# Reading a Nanobody Interface on Drosophila Acylphosphatase

The nanobody covered a patch of Drosophila acylphosphatase where a helix lay beside an exposed strand. The surface offered backbone hydrogen-bonding groups, nonpolar side chains and charges of both signs.

Target: MGIPDIRLLVTLDFEVYGHVQGLNLTKDTRDRCTKAGITGWVKNSKQGTIVGKMQGPKEEVDKMITWLSTEGSPGCQIDRCEVRNQGNLSRLDYKDFAIRF

Starting nanobody: QVQLQESGGGTVQPGGSLKLSCSAAPEISLRNFDVGWFRQAPGQEREFVAGIIVSLDITYYADSVKGRFTISRDNAMNAVYLQMNSVKAEDTAVYYCAALDRPALTTKEELMNYWGQGTQVTVSS

Co-folded model of the target and the binder:
């Protein structure tokens, strides 16, 4: 007998390549993750990419990765979204989703 | 040297179905790759069809095939499949499997590290 409501929580690091800085992508990522119950952080990197960590329900994290890989904020030209250090969690490590500097 | 091998091409009637396979040598685990299908009709540029971040089972489709084609993985067989349903004459092309050796999704052919030789799909009456 399983508990039907247990949500699978996942963690991953991501990096978005392309023309992706200076176009509100960090703000839009924070806003979308916050609405989706995803915690973690995002920032502009010195290499011209957007990097971060997402933790949350798998279905919501999957939607975010798809958006970062194919669309992004208006004006972004996404080359790819790389994923690293993926895994499962029993509880979230962050209380919110924040933009870092 | 990484080699991808497509199979499953052939002739199919409009409205029919066909399943393509993409596999790699056993020493290369596709589960750590982004795998995509691209196609090229005669006289046209190669275009993205579908892709999958294999480790996460995250899929993406070109608008022209959404609802008709399904990309999937089989980690046990070290393979990725393209199920083509409700095929149309405009689906006639050489279909290529391509891979990027990291878990990342891209629709851009120039970013793919590895390519298969292609398999012909012909939709005809």
């Amino acid at each position: 007998m399983g508990i039907p409501d247990i949500r699978l929580l996942v963690t991953l690091d991501f990096e978005v390549y392309g023309h992706v800085q200076g176009l509100n992508l960090t703000k839009d990522t924070r806003d979308r993750c916050t609405k989706a119950g995803i915690t973690g952080w995002v920032k502009n990197s010195k290499q011209g990419t957007i990097v971060g960590k997402m933790q949350g329900p798998k279905e919501e994290v999957d939607k975010m990765i798809t958006w970062l890989s194919t669309e992004g904020s208006p004006g972004c030209q996404i080359d790819r979204c790389e994923v690293r250090n993926q895994g499962n969690l029993s509880r979230l490590d962050y209380k919110d989703f924040a933009i870092r500097f | 040297q990484v080699q991808l091998q497509e199979s499953g091409g052939g002739t199919v009637q409009p409205g029919g179905s066909l399943k393509l396979s993409c596999s790699a040598a056993p020493e290369i685990s596709l589960r750590n790759f982004d795998v995509g299908w691209f196609r090229q009709a005669p006289g046209q540029e190669r275009e993205f069809v579908a892709g999958i971040i294999v480790s996460l089972d995250i899929t993406y489709y070109a608008d022209s095939v959404k609802g008709r084609f399904t990309i999937s993985r089989d980690n046990a067989m070290n393979a990725v499949y393209l199920q083509m349903n409700s095929v149309k004459a405009e689906d006639t092309a050489v279909y290529y499997c391509a891979a990027l050796d990291r878990p990342a999704l891209t629709t851009k052919e120039e970013l793919m590290n590895y390519w298969g030789q292609g398999t012909q799909v012909t939709v005809s009456s």

Numbering runs sequentially along each chain, without an antibody scheme. The binder's CDR2 loop met the target's helix (K58 to T70) and V83 and Q86, while CDR3 followed the strand from D79 to V83. Every structure and outcome here was computed, and no affinity was measured. The baseline means the best design so far, initially the starting nanobody.

## 1. F33M+L111E

Binder F33 in CDR1 had no steady contact, and L111 rested against target D79. Predicted binding after F33M+L111E was stronger, making this the baseline. E111 formed a salt bridge with target R80, while M33 made no steady contact. The charge pair plausibly outweighed having an acid near D79, although neither change was tested alone.

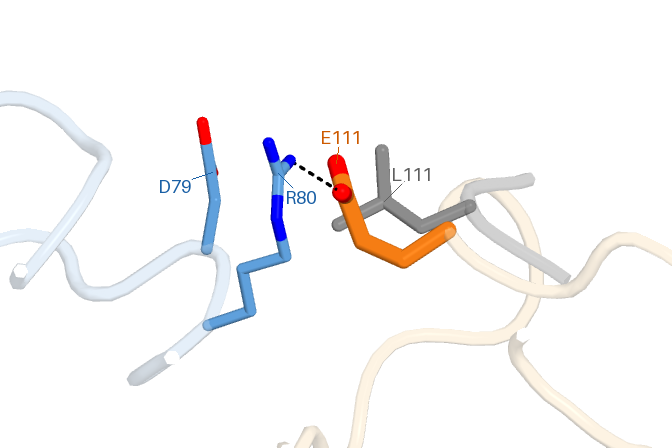
L111E beside target D79 and R80, with the old side chain gray, the new one orange and target residues blue. Only one of the repeated predictions is pictured each time, with dashes for its possible hydrogen bonds; only those that persist from model to model count as bonds in the text.

## 2. S55I+I58Q+K108Q

Binder S55 hydrogen-bonded to target Q86, I58 packed against D62 and I65, and K108 bonded to the I78 backbone and paired with D79. Carrying these changes, the binder was predicted to be far weaker than the baseline. No reliable pose emerged. Losing a hydroxyl, a hydrophobic side chain or a charge could each have contributed.

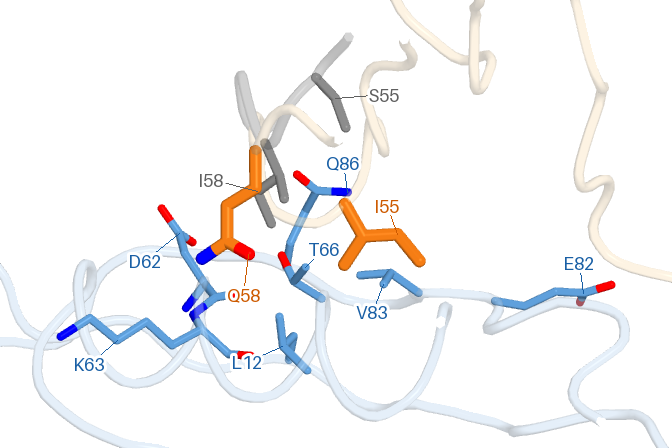
S55I+I58Q overlaid on the baseline pose, near target D62, T66 and Q86.

## 3. P103N

Binder P103 shared a backbone hydrogen bond with target V83. In the prediction, the binder bearing P103N badly underperformed the baseline. Its placement became uncertain, perhaps because a flexible, polar asparagine suited the nonpolar V83 poorly.

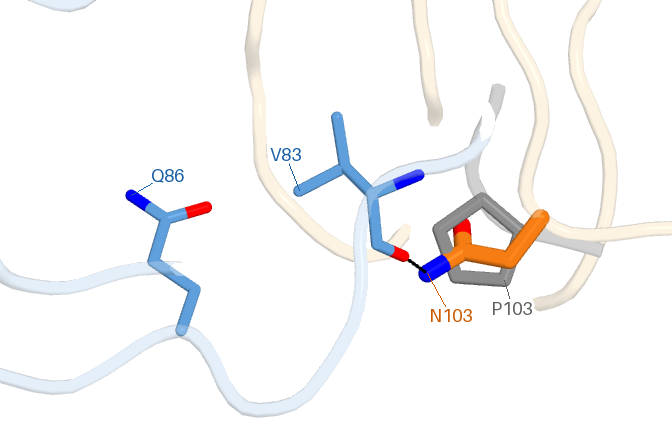
P103N beside target V83 and Q86.

## 4. L56I+Y60K+L105A

Binder L56 packed against target V83 and Q86, its backbone bonding to K58. Y60 lay on T66 and T70, while L105 touched S69 and bonded to the C81 backbone. With these changes, modelled binding deteriorated sharply. The complex could not be placed confidently, possibly because alanine and lysine covered the helix less well.

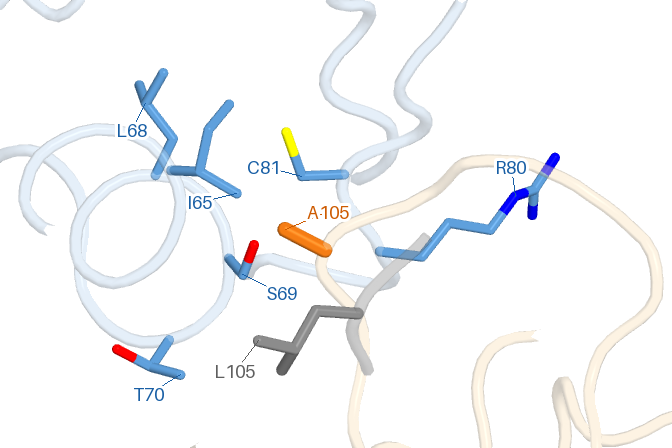
L105A overlaid on the baseline pose, near target I65, S69 and C81.

## 5. L56F+Y60V+P103S

Binder L56 and P103 both met target V83, and Y60 lay against the helix. Given these changes, the model expected greatly diminished binding. It found no convincing pose. Serine put another polar group beside V83, but the larger F56 or smaller V60 could equally have mattered.

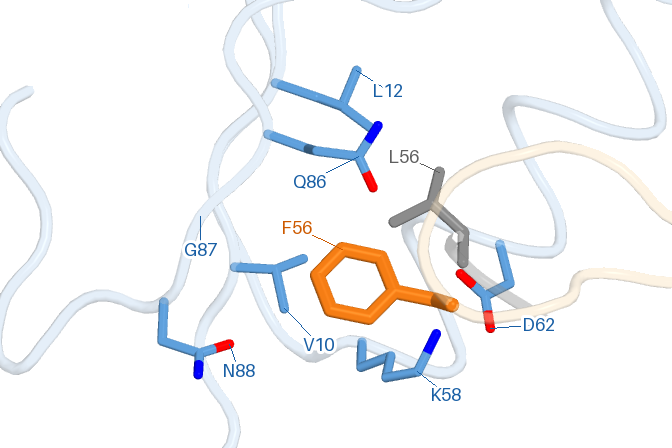
L56F overlaid on the baseline pose, near target L12, K58 and Q86.

## 6. T106Y+E111H

Binder T106 hydrogen-bonded to the target's D79 backbone and touched R80, the salt-bridge partner of E111. Predicted binding after T106Y+E111H was much weaker, with no dependable pose. Tyrosine probably could not reproduce threonine's short reach to the backbone, and histidine lacked the negative charge.

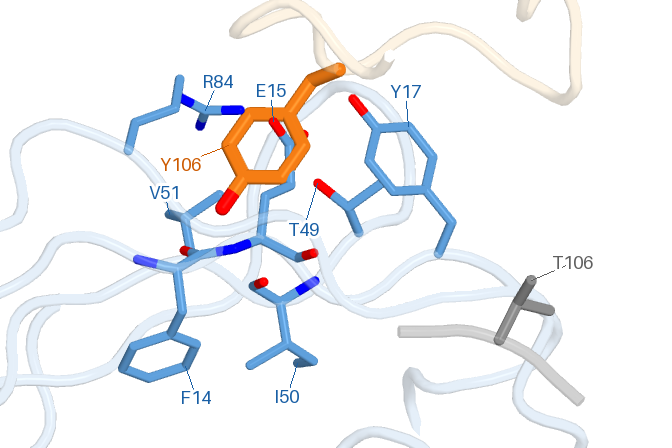
T106Y overlaid on the baseline pose, with target F14, E15 and Y17.

## 7. Y60F+K108L

Binder Y60 covered target T66 and T70, while K108 engaged I78 and D79. Carrying Y60F+K108L, the binder was modelled as far weaker than the baseline. Its position was unresolved. Both changes removed polar groups facing a polar surface, and their effects could not be separated.

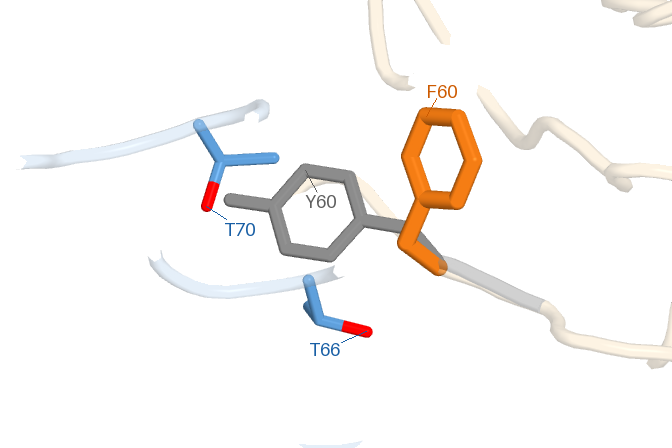
Y60F overlaid on the baseline pose, beside target T66 and T70.

## 8. L56R+L100K+L105M

Binder L56 sat near target K58 and V83, L100 grazed R80, and L105 met S69 and C81. The binder bearing these changes was predicted to fall far short of the baseline. No trustworthy arrangement appeared. New positive charges near K58 and R80 may have been repelled.

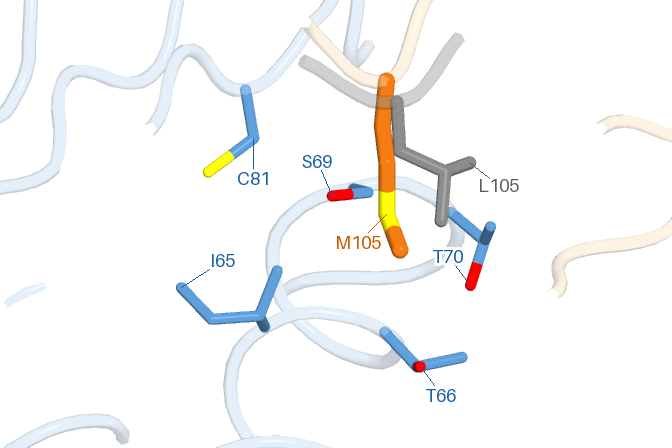
L105M among target I65, S69 and C81.

## 9. S55A+L100P+R102G

Binder S55 bonded to target Q86, L100 brushed R80, and R102 formed a salt bridge with E82. Relative to the baseline, computed binding deteriorated severely, leaving no credible pose. Besides the loss of polar groups, introducing proline and glycine may have reshaped CDR3.

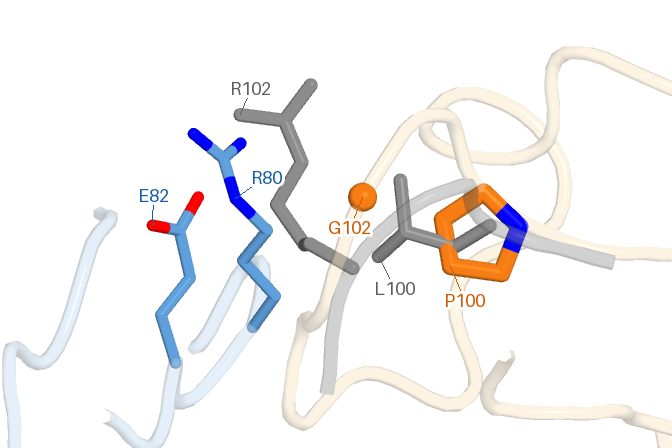
R102G+L100P overlaid on the baseline pose, beside target R80 and E82.

## 10. L56Q+R102D

Binder L56 packed against target V83 and Q86, and R102 paired with E82. Given L56Q+R102D, the model expected much poorer binding and settled on no firm pose. Aspartate may have repelled E82, while glutamine offered V83 a less hydrophobic partner.

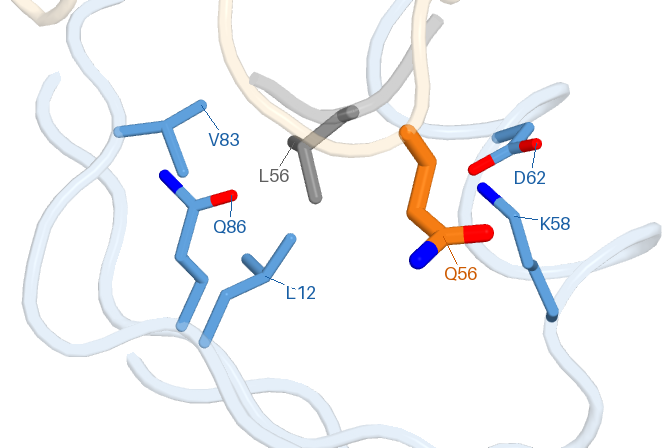
L56Q overlaid on the baseline pose, near target K58, V83 and Q86.

## 11. P103V

Binder P103 met target V83 through the backbone. Predicted binding after P103V was stronger, and this became the baseline. Valine kept the hydrogen bond and added packing against V83, although the S55 bond to target Q86 and K108 packing on D79 disappeared. Unlike asparagine, valine is hydrophobic and favors extended backbones, which probably suited this strand edge.

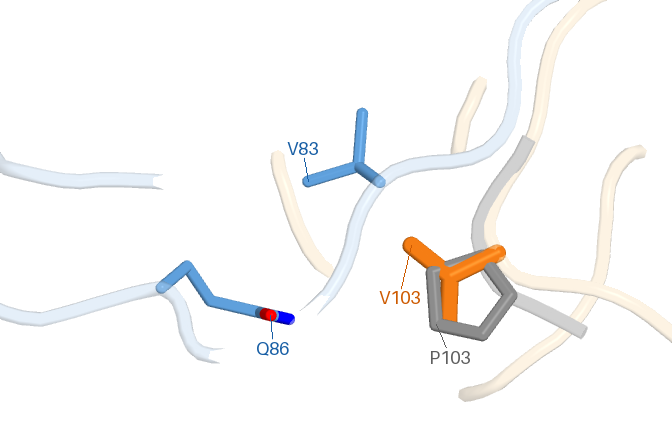
P103V beside target V83 and Q86.

## 12. I53L+L105V+M112Y

Binder I53 grazed target I65, L105 met S69 and C81, and M112 had no steady contact. Carrying these changes, the binder was predicted to be stronger and replaced the baseline. V105 retained leucine's contacts and added target I65, L53 brushed V83, and Y112 found no steady partner. Binder Y60 left the helix, and K108 lost its salt bridge. Valine's fit between helix and strand was a plausible but unisolated cause.

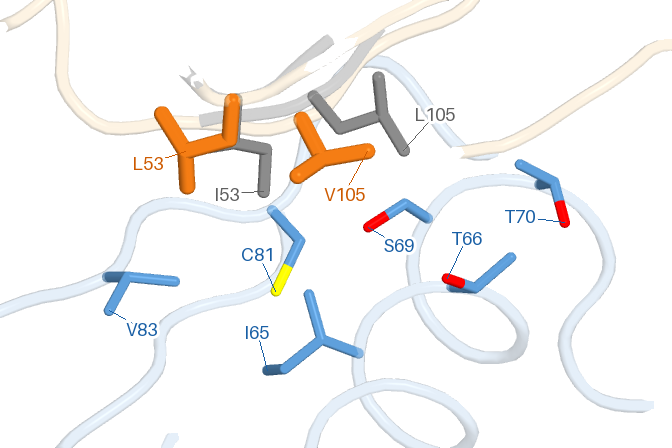
L105V+I53L near target I65, S69, C81 and V83.

## 13. R31S+V103L+E111L

Binder R31 had no steady contact, V103 packed against target V83, and E111 paired with R80. The binder bearing these changes underperformed the baseline in the prediction. L103 kept the backbone bond but lost the packing, L111 touched R80 without a salt bridge, and S31 stayed clear. Either loss could explain the decline.

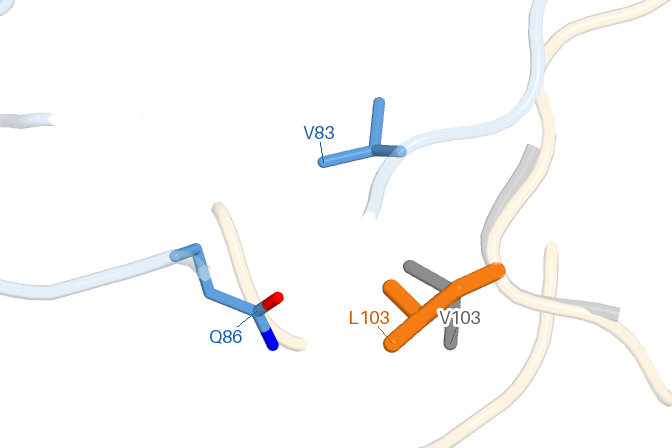
V103L beside target V83 and Q86.

## 14. R31S+D34N+R102K

Binder R31 and D34 lacked steady contacts, while R102 leaned on target R80 and paired with E82. Modelled binding improved, and all three changes entered the baseline. K102 stayed against the like-charged R80 but lost the salt bridge, and neither CDR1 residue gained a partner. The contacts did not explain the improvement.

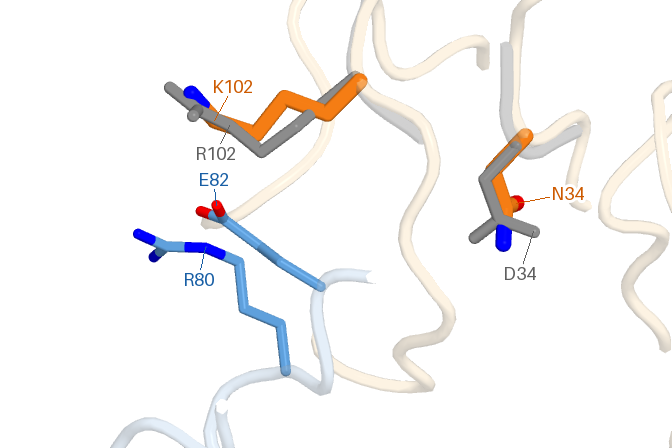
R102K+D34N with target R80 and E82.

## 15. L56G

Binder L56 still packed against target V83 and Q86 and bonded through its backbone to K58. Given L56G, the model expected greatly diminished binding. Glycine only grazed Q86, and even the backbone bond vanished. Leucine therefore probably both covered the surface and steadied the loop.

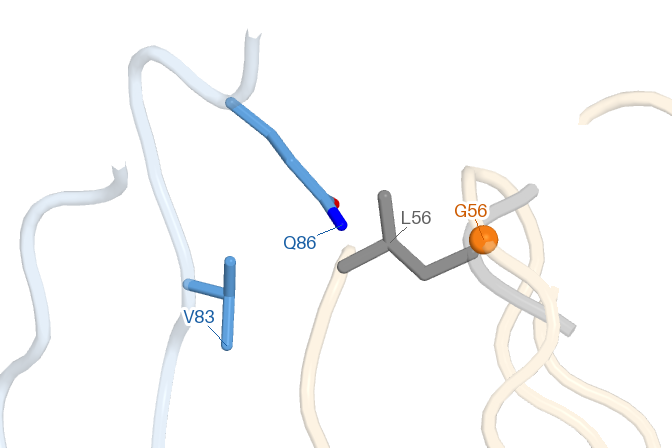
L56G near target V83 and Q86.

## 16. V105L+K108F

Binder V105 met target I65, S69 and C81, and K108 rested on D79. Predicted binding after V105L+K108F was weaker. Both replacements kept those contacts, while binder I58 lost I65 and Y60 regained T70. The bulkier leucine may have shifted the helix packing, or phenylalanine may have suited acidic D79 poorly.

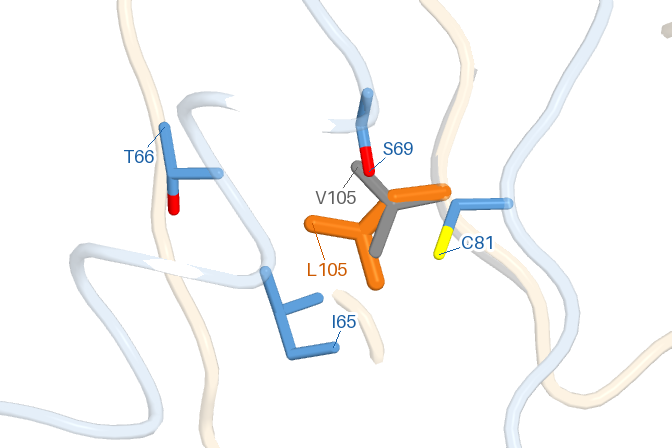
V105L among target I65, T66, S69 and C81.

## 17. L56Q

Binder L56 spanned target K58, V83 and Q86. Carrying L56Q, the binder was predicted to be weaker than the baseline. Glutamine preserved the K58 bond and Q86 packing but lost V83. Its milder penalty than glycine's suggested that side-chain bulk helped, and that hydrophobic bulk helped more.

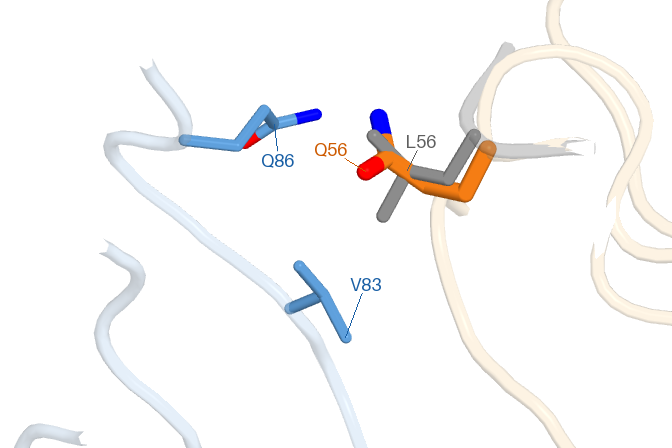
L56Q beside target V83 and Q86.

## What the predictions favored

Design 14 was the best overall, with a confidently modelled interface and far better predicted binding than the start. It carried R31S+F33M+D34N+I53L+R102K+P103V+L105V+L111E+M112Y.

Final nanobody: QVQLQESGGGTVQPGGSLKLSCSAAPEISLSNMNVGWFRQAPGQEREFVAGILVSLDITYYADSVKGRFTISRDNAMNAVYLQMNSVKAEDTAVYYCAALDKVAVTTKEEEYNYWGQGTQVTVSS

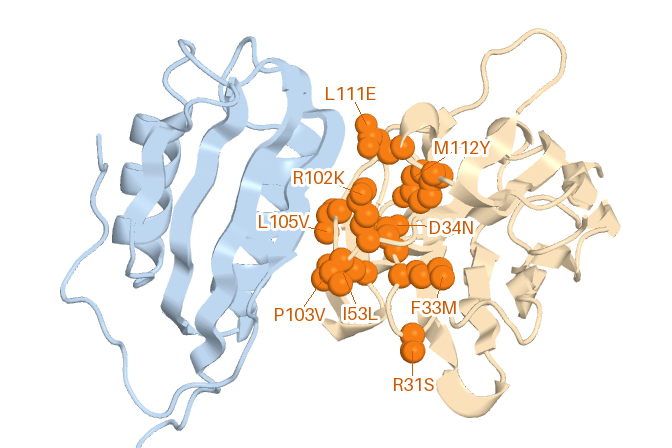
The final complex, with the target pale blue, the binder pale orange and side chains differing from the start as orange spheres.

The predictions favored a CDR3 hydrogen-bonded along the target's strand, with binder V103 at V83, V105 at C81 and the small, polar T106 at the D79 backbone. Compact, branched hydrophobic side chains suited 103 and 105. In CDR2, they favored leucine at 56 over target V83 and Q86, and I58 remained against the helix.

Single changes supported L56 and V103 most directly. Evidence for an acid at 111 facing target R80, and for lysines at 102 and 108, came only from combined changes. Salt bridges to target E82 and D79 were absent from the best design.

The clearest things to avoid were glycine or glutamine at binder position 56 and asparagine at 103. Tentatively, the predictions also disfavored bulk at 106, hydrophobic replacements at 108 and new positive charges near target K58 or R80.